# Fitting a minibinder to the strands and loops of a sugar epimerase

How do you cover a greasy strand surface while also satisfying the exposed backbone of the loop beside it? One calls for hydrocarbon, the other for hydrogen bonds to replace lost water. That is the problem this site on dTDP-4-dehydrorhamnose 3,5-epimerase from Aliarcobacter trophiarum poses for a 65-residue minibinder.

Target: MIDYKRLDIPELILCEPKLHKDNRGYVFEAFKKESFNSFVGFEVDFCQDNISYSKYGVIRGLHTNTLNYAQSKLVSVLKGKILDVVVDFRLGSPSFGKVVSIKLNSEENKQLFIPREFLHGFLVLSQDVIVNIKIDRYFASGGVLVLDRMIEI

Starting binder: MKTIKLNNLELEIPDPKHTDASITERKDGRLAYILSAVDPEGDVDFIIIDEDKEELLSGHIEVDQ

Structure prediction before any mutation:
């Protein structure tokens, strides 16, 4: 069972899996597509998972791909703790420019769903972190071009 | 001070611990430059600017508590 909650910007969704604990540790259902899409109210088809390892104090983001490269994201922490940060970058949104931040960690295993046209990034708060991000659109060559130029700094 | 270069744009950020930067294409085809930095207190600052160095958006996020 996964519990879903809308945040102050209601298109941002916090996912709270139920941990099934015993003396050995725990098991939980990390993602259930039918229940997720039912709560979101539209079809989200995650097609790729990206895993990153990052050291203490690192920031990744903020980033977004817009136009034909826009992605929805489901952010999970597999090890450690982050401050997850999103900024509403949707043109015409009543909350355009609003910042939402939330701490995510691998003990509670809460996840954040971030729809398209939000900026997203995270700051590492633990000694290191492993983050998984599900995305609903494959990486496109136009996005690679923009990323390649950023690497020069 | 750290100088960050994004294509032909140069920006100076005072004494950041960590930075990240990206470029995105807006719906009108013009570029937006997104800069993020961790300040000496460990908080996050970000700014988004257009090709003319005009600020589109900025913010400060306190990590603590």
């Amino acid at each position: 069972m996964i519990d879903y909650k809308r945040l102050d910007i209601p298109e941002l969704i916090l996912c709270e899996p139920k941990l099934h604990k015993d003396n050995r540790g725990y098991v939980f259902e990390a993602f259930k597509k039918e229940s997720f899409n039912s709560f979101v109210g539209f079809e989200v088809d995650f097609c790729q998972d990206n895993i990153s390892y990052s050291k203490y104090g690192v920031i990744r983001g903020l980033h977004t791909n817009t136009l034909n490269y826009a992605q929805s994201k489901l952010v999970s922490v597999l090890k450690g703790k982050i401050l997850d940060v999103v900024v509403d970058f949707r043109l015409g949104s009543p909350s355009f420019g609003k910042v939402v931040s939330i701490k995510l960690n691998s003990e509670e295993n809460k996840q954040l769903f971030i729809p398209r046209e939000f900026l997203h990034g995270f700051l590492v708060l633990s000694q290191d972190v492993i983050v998984n991000i599900k995305i609903d659109r494959y990486f496109a060559s136009g996005g690679v071009l923009v990323l390649d130029r950023m690497i020069e700094i | 001070m750290k100088t960050i270069k994004l294509n032909n744009l140069e920006l100076e950020i005072p004494d950041p611990k960590h930075t990240d930067a990206s470029i995105t294409e807006r719906k009108d085809g013009r570029l937006a430059y997104i800069l993020s930095a961790v300040d000496p207190e460990g908080d996050v600052d970000f700014i988004i600017i257009d090709e003319d160095k005009e600020e589109l958006l900025s913010g400060h996020i306190e990590v603590d508590q």

Every structure and change in binding here is predicted, not measured. Each design applies several swaps to the running best, so explanations are inferences.

## The central loop and its flanks

Design 1 combines S22D, V38F, I48E and I61L. Binder Ser22 hydrogen-bonds to the target's Leu62 backbone, while Val38, Ile48 and Ile61 cover target Ile59/Leu123, Phe89/Leu119 and Val99, respectively. The predicted effect is strongly unfavorable for binding, so the start stays. No reliable pose emerges, though burying a charge at 48 is a plausible cost.

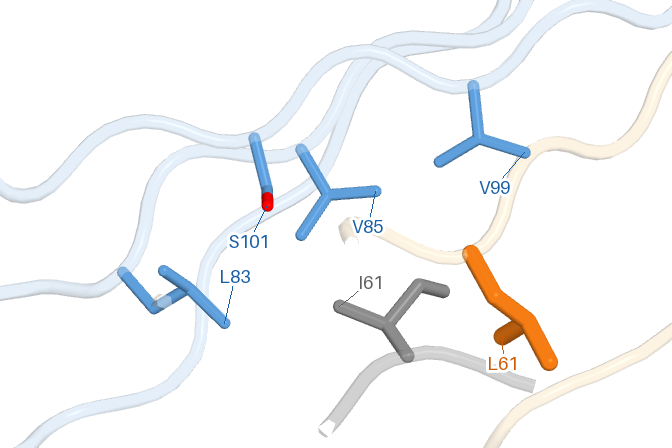
I61L overlaid on the earlier pose near target Leu83, Val85, Val99 and Ser101, with the old side chain gray, the new orange and the target blue. Throughout, dashed lines are the polar contacts of just the one model drawn; a bond that most other predictions lack is treated as absent in the text.

Design 2 makes I23V, K27R, S36T and I61V. Binder Ile23 has no steady partner, Lys27 pairs with target Glu117, Ser36 bonds to the target's Gly61 and Leu62 backbone, and Ile61 meets target Val99. This variant is predicted to be better able to bind, and it becomes the running best.

Thr36 keeps both hydrogen bonds and adds packing against target Ile59 and Gly61, plausibly through its extra methyl. Val23 reaches target Leu147, Arg27 adds target Leu91, and Val61 only grazes its neighbors. No single swap can claim the gain.

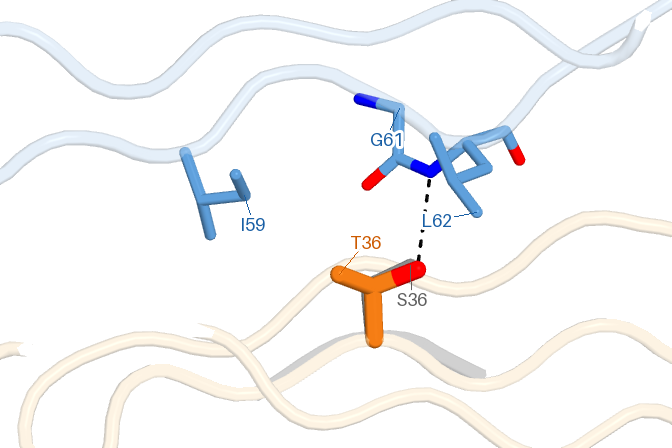
S36T beside target Ile59, Gly61 and Leu62.

Design 3 tries S22T, R27K, L31V and I48T. Binder Ser22 sits at target Leu62/His63, Arg27 at Leu91/Glu117 and Ile48 at Phe89/Leu119, while Leu31 has no steady contact. With these in place, predicted binding falls sharply. Thr22 keeps serine's contacts and Lys27 keeps the salt bridge, but they no longer come with packing from 27 on target Leu91 or from 48 on target Leu119. Thinner hydrophobic cover may be responsible.

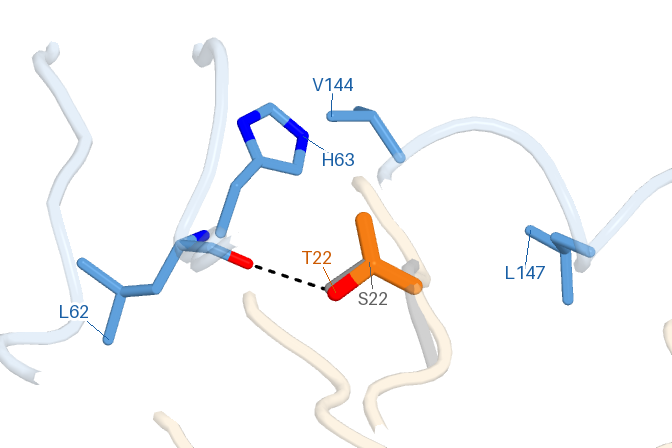
S22T near target Leu62, His63, Val144 and Leu147.

Design 4 brings E25R, A32K, L35K and L57Y. Binder Glu25, Ala32 and Leu57 touch target Leu67, Phe89 and Gly97, respectively, and Leu35 has no regular partner. The computed consequence is greatly weakened binding. There is no trustworthy pose to inspect, but lysine may fit poorly where a small alanine meets an aromatic ring.

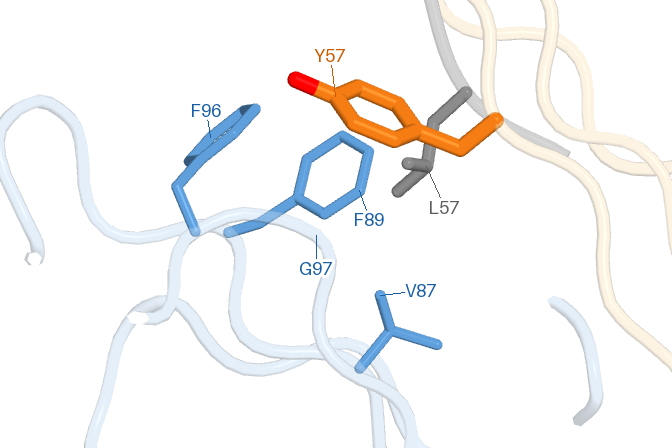
L57Y near target Val87, Phe89, Phe96 and Gly97.

Design 5 carries K5L, L35A, V44I and D64E. Binder Lys5 brushes target Ile151, Leu35 lacks a steady contact, Val44 covers target Ile59/Leu123, and Asp64 pairs with target Lys103. There is reason to expect binding that is neither stronger nor weaker, so design 2 stays.

Ile44 keeps valine's partners, and the binder's first strand gains backbone bonds to target Ile151 and Ile153. Meanwhile, the salt bridge disappears and binder Val63 lets go of target Lys103 and Leu125. These changes may cancel.

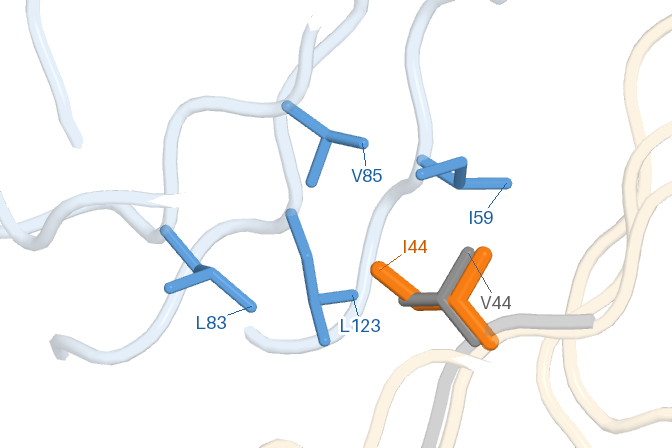
V44I among target Ile59, Leu83, Val85 and Leu123.

## Around target His63

Design 6 uses S22L, E25S, V44E and V61Q. Binder Ser22 contacts target Leu62/His63, Glu25 meets Leu67, Val44 covers Ile59/Leu123, and Val61 skims the target's Val99 patch. The modelled effect is very unfavorable for binding, with no dependable placement. Leucine cannot make serine's side-chain hydrogen bond, and Glu44 would put charge against hydrocarbon, so either could contribute.

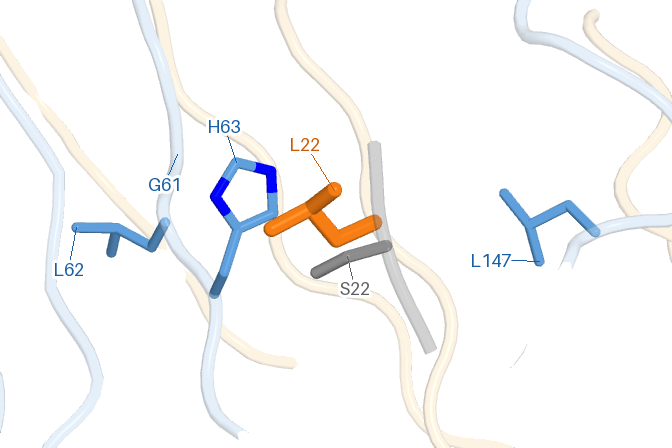
S22L overlaid on the earlier pose near target Gly61, Leu62, His63 and Leu147.

Design 7 joins I4K, L6Y, S22L and R27Y. Binder Ile4 grazes target Ile151, Leu6 has no steady partner, Ser22 bonds to target Leu62, and Arg27 pairs with target Glu117. The binder is predicted to be far less able to bind. Its pose is uncertain, but giving up both a hydroxyl and a salt-bridging charge is a reasonable suspect.

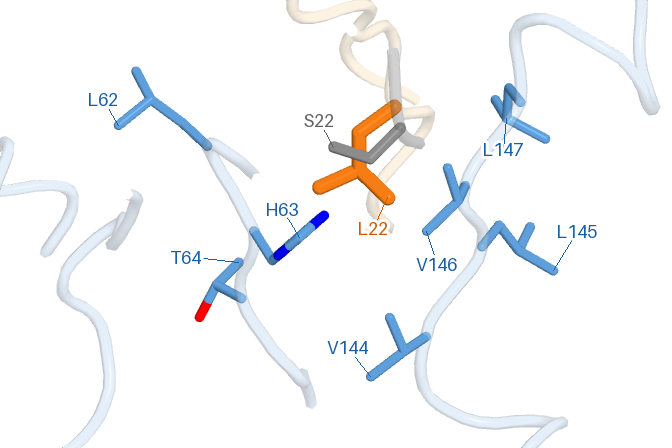
S22L near target Leu62 to Thr64 and Val144 to Leu147.

Design 8 introduces T19Y, S22D, T24I and E62P. Binder Thr19 brushes target Ile59, Ser22 engages target Leu62/His63, Thr24 rests on target Thr64, and Glu62 has no steady contact. With these swaps, predicted binding rises, and all four carry forward into the running best.

Asp22 trades the backbone bond for a hydrogen bond to target His63, whose ring suits a carboxylate. Ile24 extends onto target Phe89. Tyr19 and Pro62 make only light contact, and Arg27 leaves target Leu91. The changes at 22 and 24 look the likeliest contributors, which suggests that S22D alone does not explain design 1.

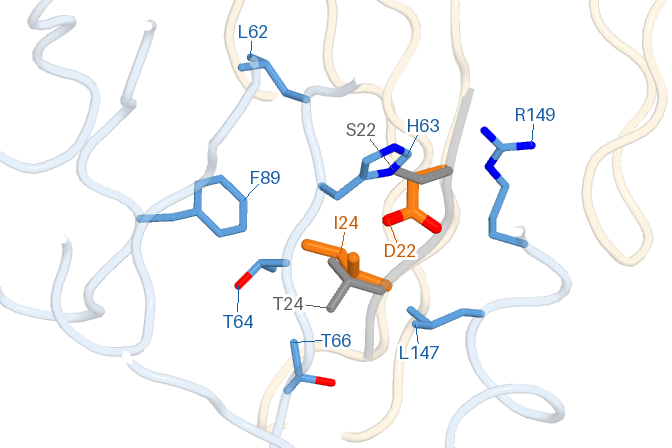
S22D and T24I near target Leu62, His63, Thr64, Thr66 and Phe89.

Design 9 tests D22T, E25Q, V61Y and Q65W. Binder Asp22 bonds to target His63, Glu25 meets target Thr66/Leu67, Val61 covers target Val85/Val99, and Gln65 lacks a steady partner. The predicted consequence is much weaker binding.

Both new aromatics pack broadly, with Trp65 reaching target Tyr56 and Leu125. Yet binder positions 20 and 22 lose their hydrogen bonds to target His63, and Thr36 loses target Gly61. Extra packing apparently fails to repay the loosened polar network.

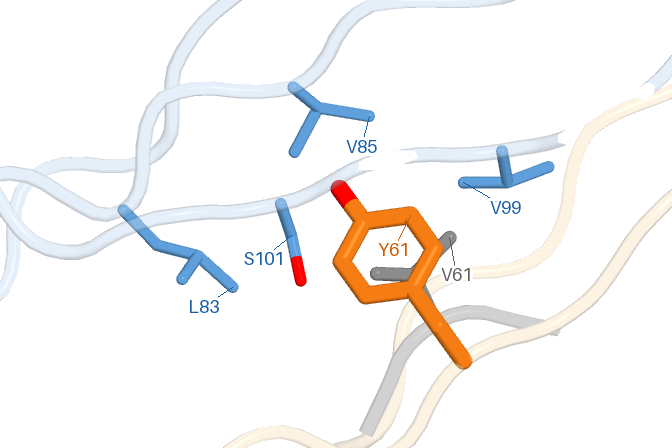
V61Y among target Leu83, Val85, Val99 and Ser101.

## Along target Ile59 to Leu62

Design 10 applies D20G, E25R, I34V and L57H. Binder Asp20 bonds to target Gly61 and His63, while Glu25, Ile34 and Leu57 meet target Thr66/Leu67, Leu62/Leu119 and Gly97, respectively. There is reason to expect far weaker binding.

Gly20 loses aspartate's bonds, Val34 falls short of target Leu119, and Thr36 again loses target Gly61. Arg25 keeps its contacts and His57 adds a bond to the target's Gly97 backbone, so the central losses seem the likelier cause.

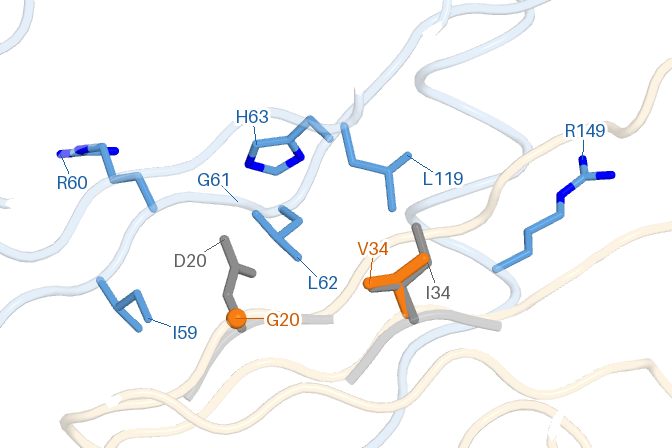
D20G and I34V near target Ile59 to His63 and Leu119.

Design 11 makes V23T, I34T, T36V and V63N. Binder Val23 grazes target Val146, Ile34 covers target Leu62/Leu119, Thr36 bonds to the target's loop backbone, and Val63 holds target Lys103/Leu125. The computed effect is unfavorable for binding.

Val36 preserves threonine's packing but has no hydroxyl for its bonds. Thr34 exchanges packing for a bond to target Leu62, Thr23 gains a backbone bond to target Arg149, and Asn63 shifts to target Leu83. Reversing the polar and greasy roles of 34 and 36 probably mismatches the surface.

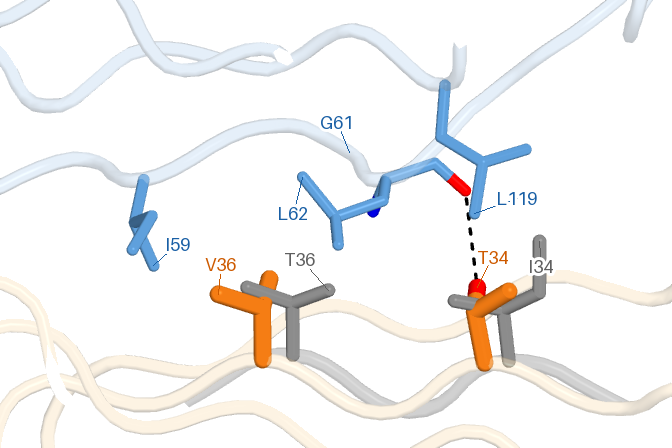
T36V and I34T beside target Ile59, Gly61, Leu62 and Leu119.

Design 12 combines H18T, Y19V, D20N and E25L. Binder His18 lies on target Gly57/Val58, Tyr19 brushes Ile59, Asp20 bonds to Gly61/His63, and Glu25 meets Thr66/Leu67. This variant is expected to be less able to bind.

Thr18 moves to target Ile59, Val19 finds target Ile153, and Leu25 retains its contacts. Asn20 makes neither of aspartate's hydrogen bonds, and Thr36 loses its bond to target Gly61, hinting that similar shape is not enough at 20.

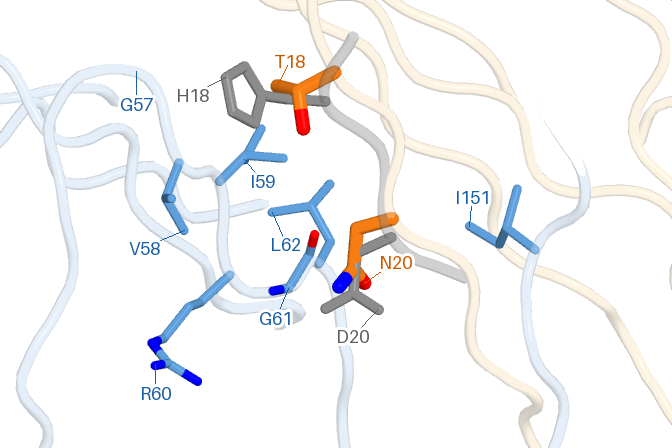
D20N and H18T along target Gly57 to Leu62.

Design 13 tries I34V, T36W, V61T and V63N. Binder Ile34 and Thr36 flank target Leu62, Val61 covers target Val85/Val99, and Val63 holds target Lys103/Leu125. With these in place, modelled binding falls steeply. The binder adopts a different pose, where Trp36 reaches as far as target Phe122 but Val34 and Asn63 have no steady contact. The bulky ring may force that rearrangement.

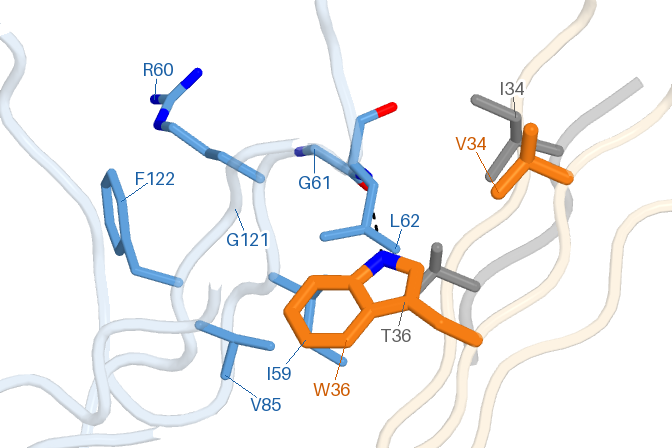
T36W and I34V near target Ile59 to Leu62, Val85, Gly121 and Phe122.

Design 14 carries D20N, E25I, I34Y and D64E. The outgoing binder residues contact target Gly61/His63, Thr66/Leu67, Leu62/Leu119 and Lys103, in that order. The predicted consequence is severely weakened binding. Without a credible pose, crowding by Tyr34 and the missing carboxylate at 20 are only guesses.

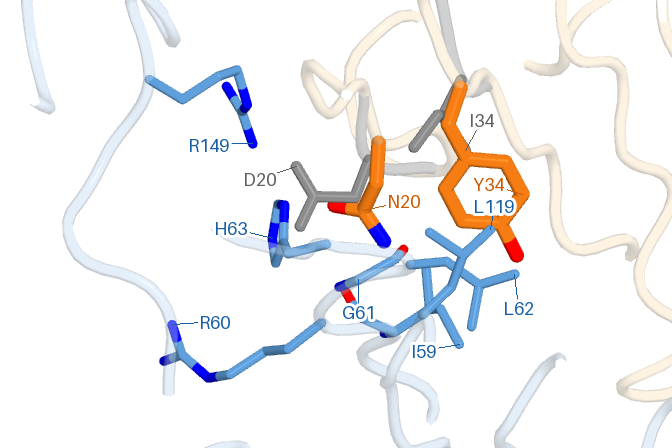
D20N and I34Y overlaid on the earlier pose near target Gly61, Leu62, His63 and Leu119.

## The target's Ile59 and Leu123 patch

Design 15 brings Y19L, E25Q, V38S and G42Y. Binder Tyr19 grazes target Ile59 and Val38 rests against it, while Glu25 meets target Thr66/Leu67 and Gly42 skims target Leu123. There is reason to expect weaker binding. Ser38 touches target Leu123 instead, binder Val44 also loses target Ile59, Gln25 leaves target Leu67, and Tyr42 finds no steady partner. Uncovering Ile59 is a likely cost.

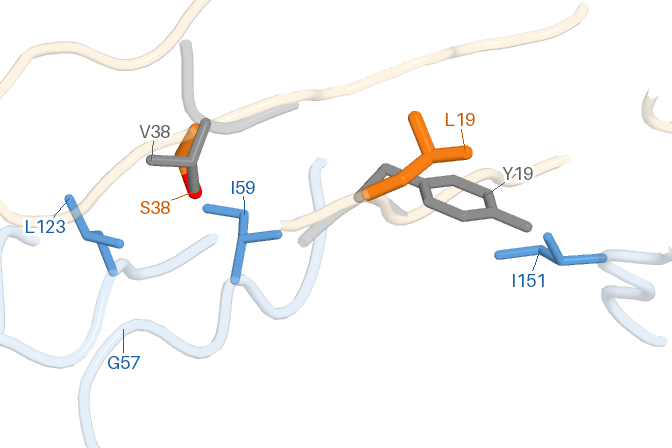
V38S and Y19L near target Gly57, Ile59, Leu123 and Ile151.

Design 16 uses V23L, E25R, T36N and V44G. Binder Val23 brushes target Val146, Glu25 meets Thr66/Leu67, Thr36 bonds to Gly61/Leu62, and Val44 covers Ile59/Leu123. The predicted effect is strongly unfavorable for binding, and no convincing pose appears. Glycine removes a packing side chain and tends to destabilize strands, which may be part of the reason.

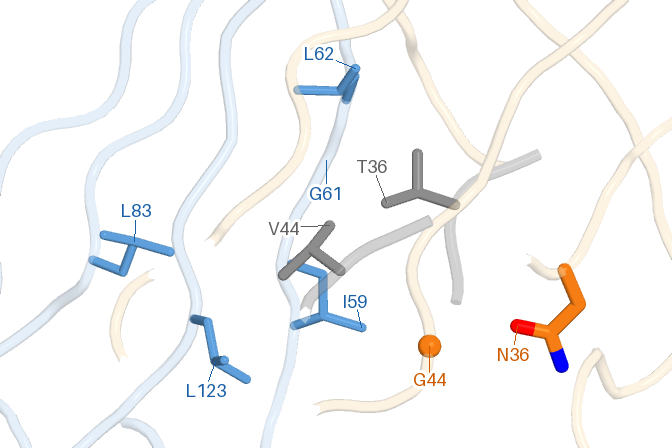
T36N and V44G overlaid on the earlier pose near target Ile59, Gly61, Leu62, Leu83 and Leu123.

## The whole interface

Design 8 is the best overall by predicted binding. It carries T19Y, S22D, I23V, T24I, K27R, S36T, I61V and E62P.

Final binder: MKTIKLNNLELEIPDPKHYDADVIERRDGRLAYILTAVDPEGDVDFIIIDEDKEELLSGHVPVDQ

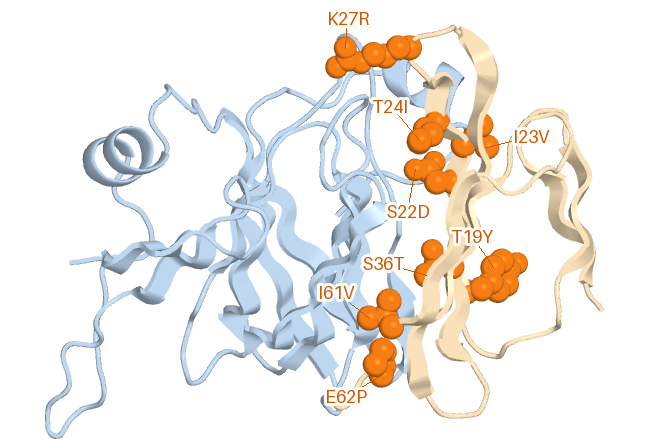
The final complex, with the target pale blue, the binder pale orange and side chains that differ from the start as orange spheres.

The predictions favor compact polar side chains at the target's central loop: binder Asp20 and Asp22 for target His63, and Asp20 and Thr36 for the neighboring backbone. Around them, they favor hydrophobic cover. Binder Ile24 and Ile48 meet target Phe89, Ile34 and Phe46 meet target Leu62, Val38 and Val44 meet target Ile59, and Val61 meets target Val85 and Val99. At the rim, binder Arg27 and Asp64 pair with target Glu117 and Lys103, while the binder backbone at 25 and 63 bonds to target Thr66 and Lys103.

Although no swap is tested alone, the predictions argue against charging or shrinking the hydrophobic positions, placing large aromatics at 34 or 36, and dropping the carboxylate at 20 or the hydroxyl at 36. They favor modest added packing that keeps the central loop hydrogen-bonded.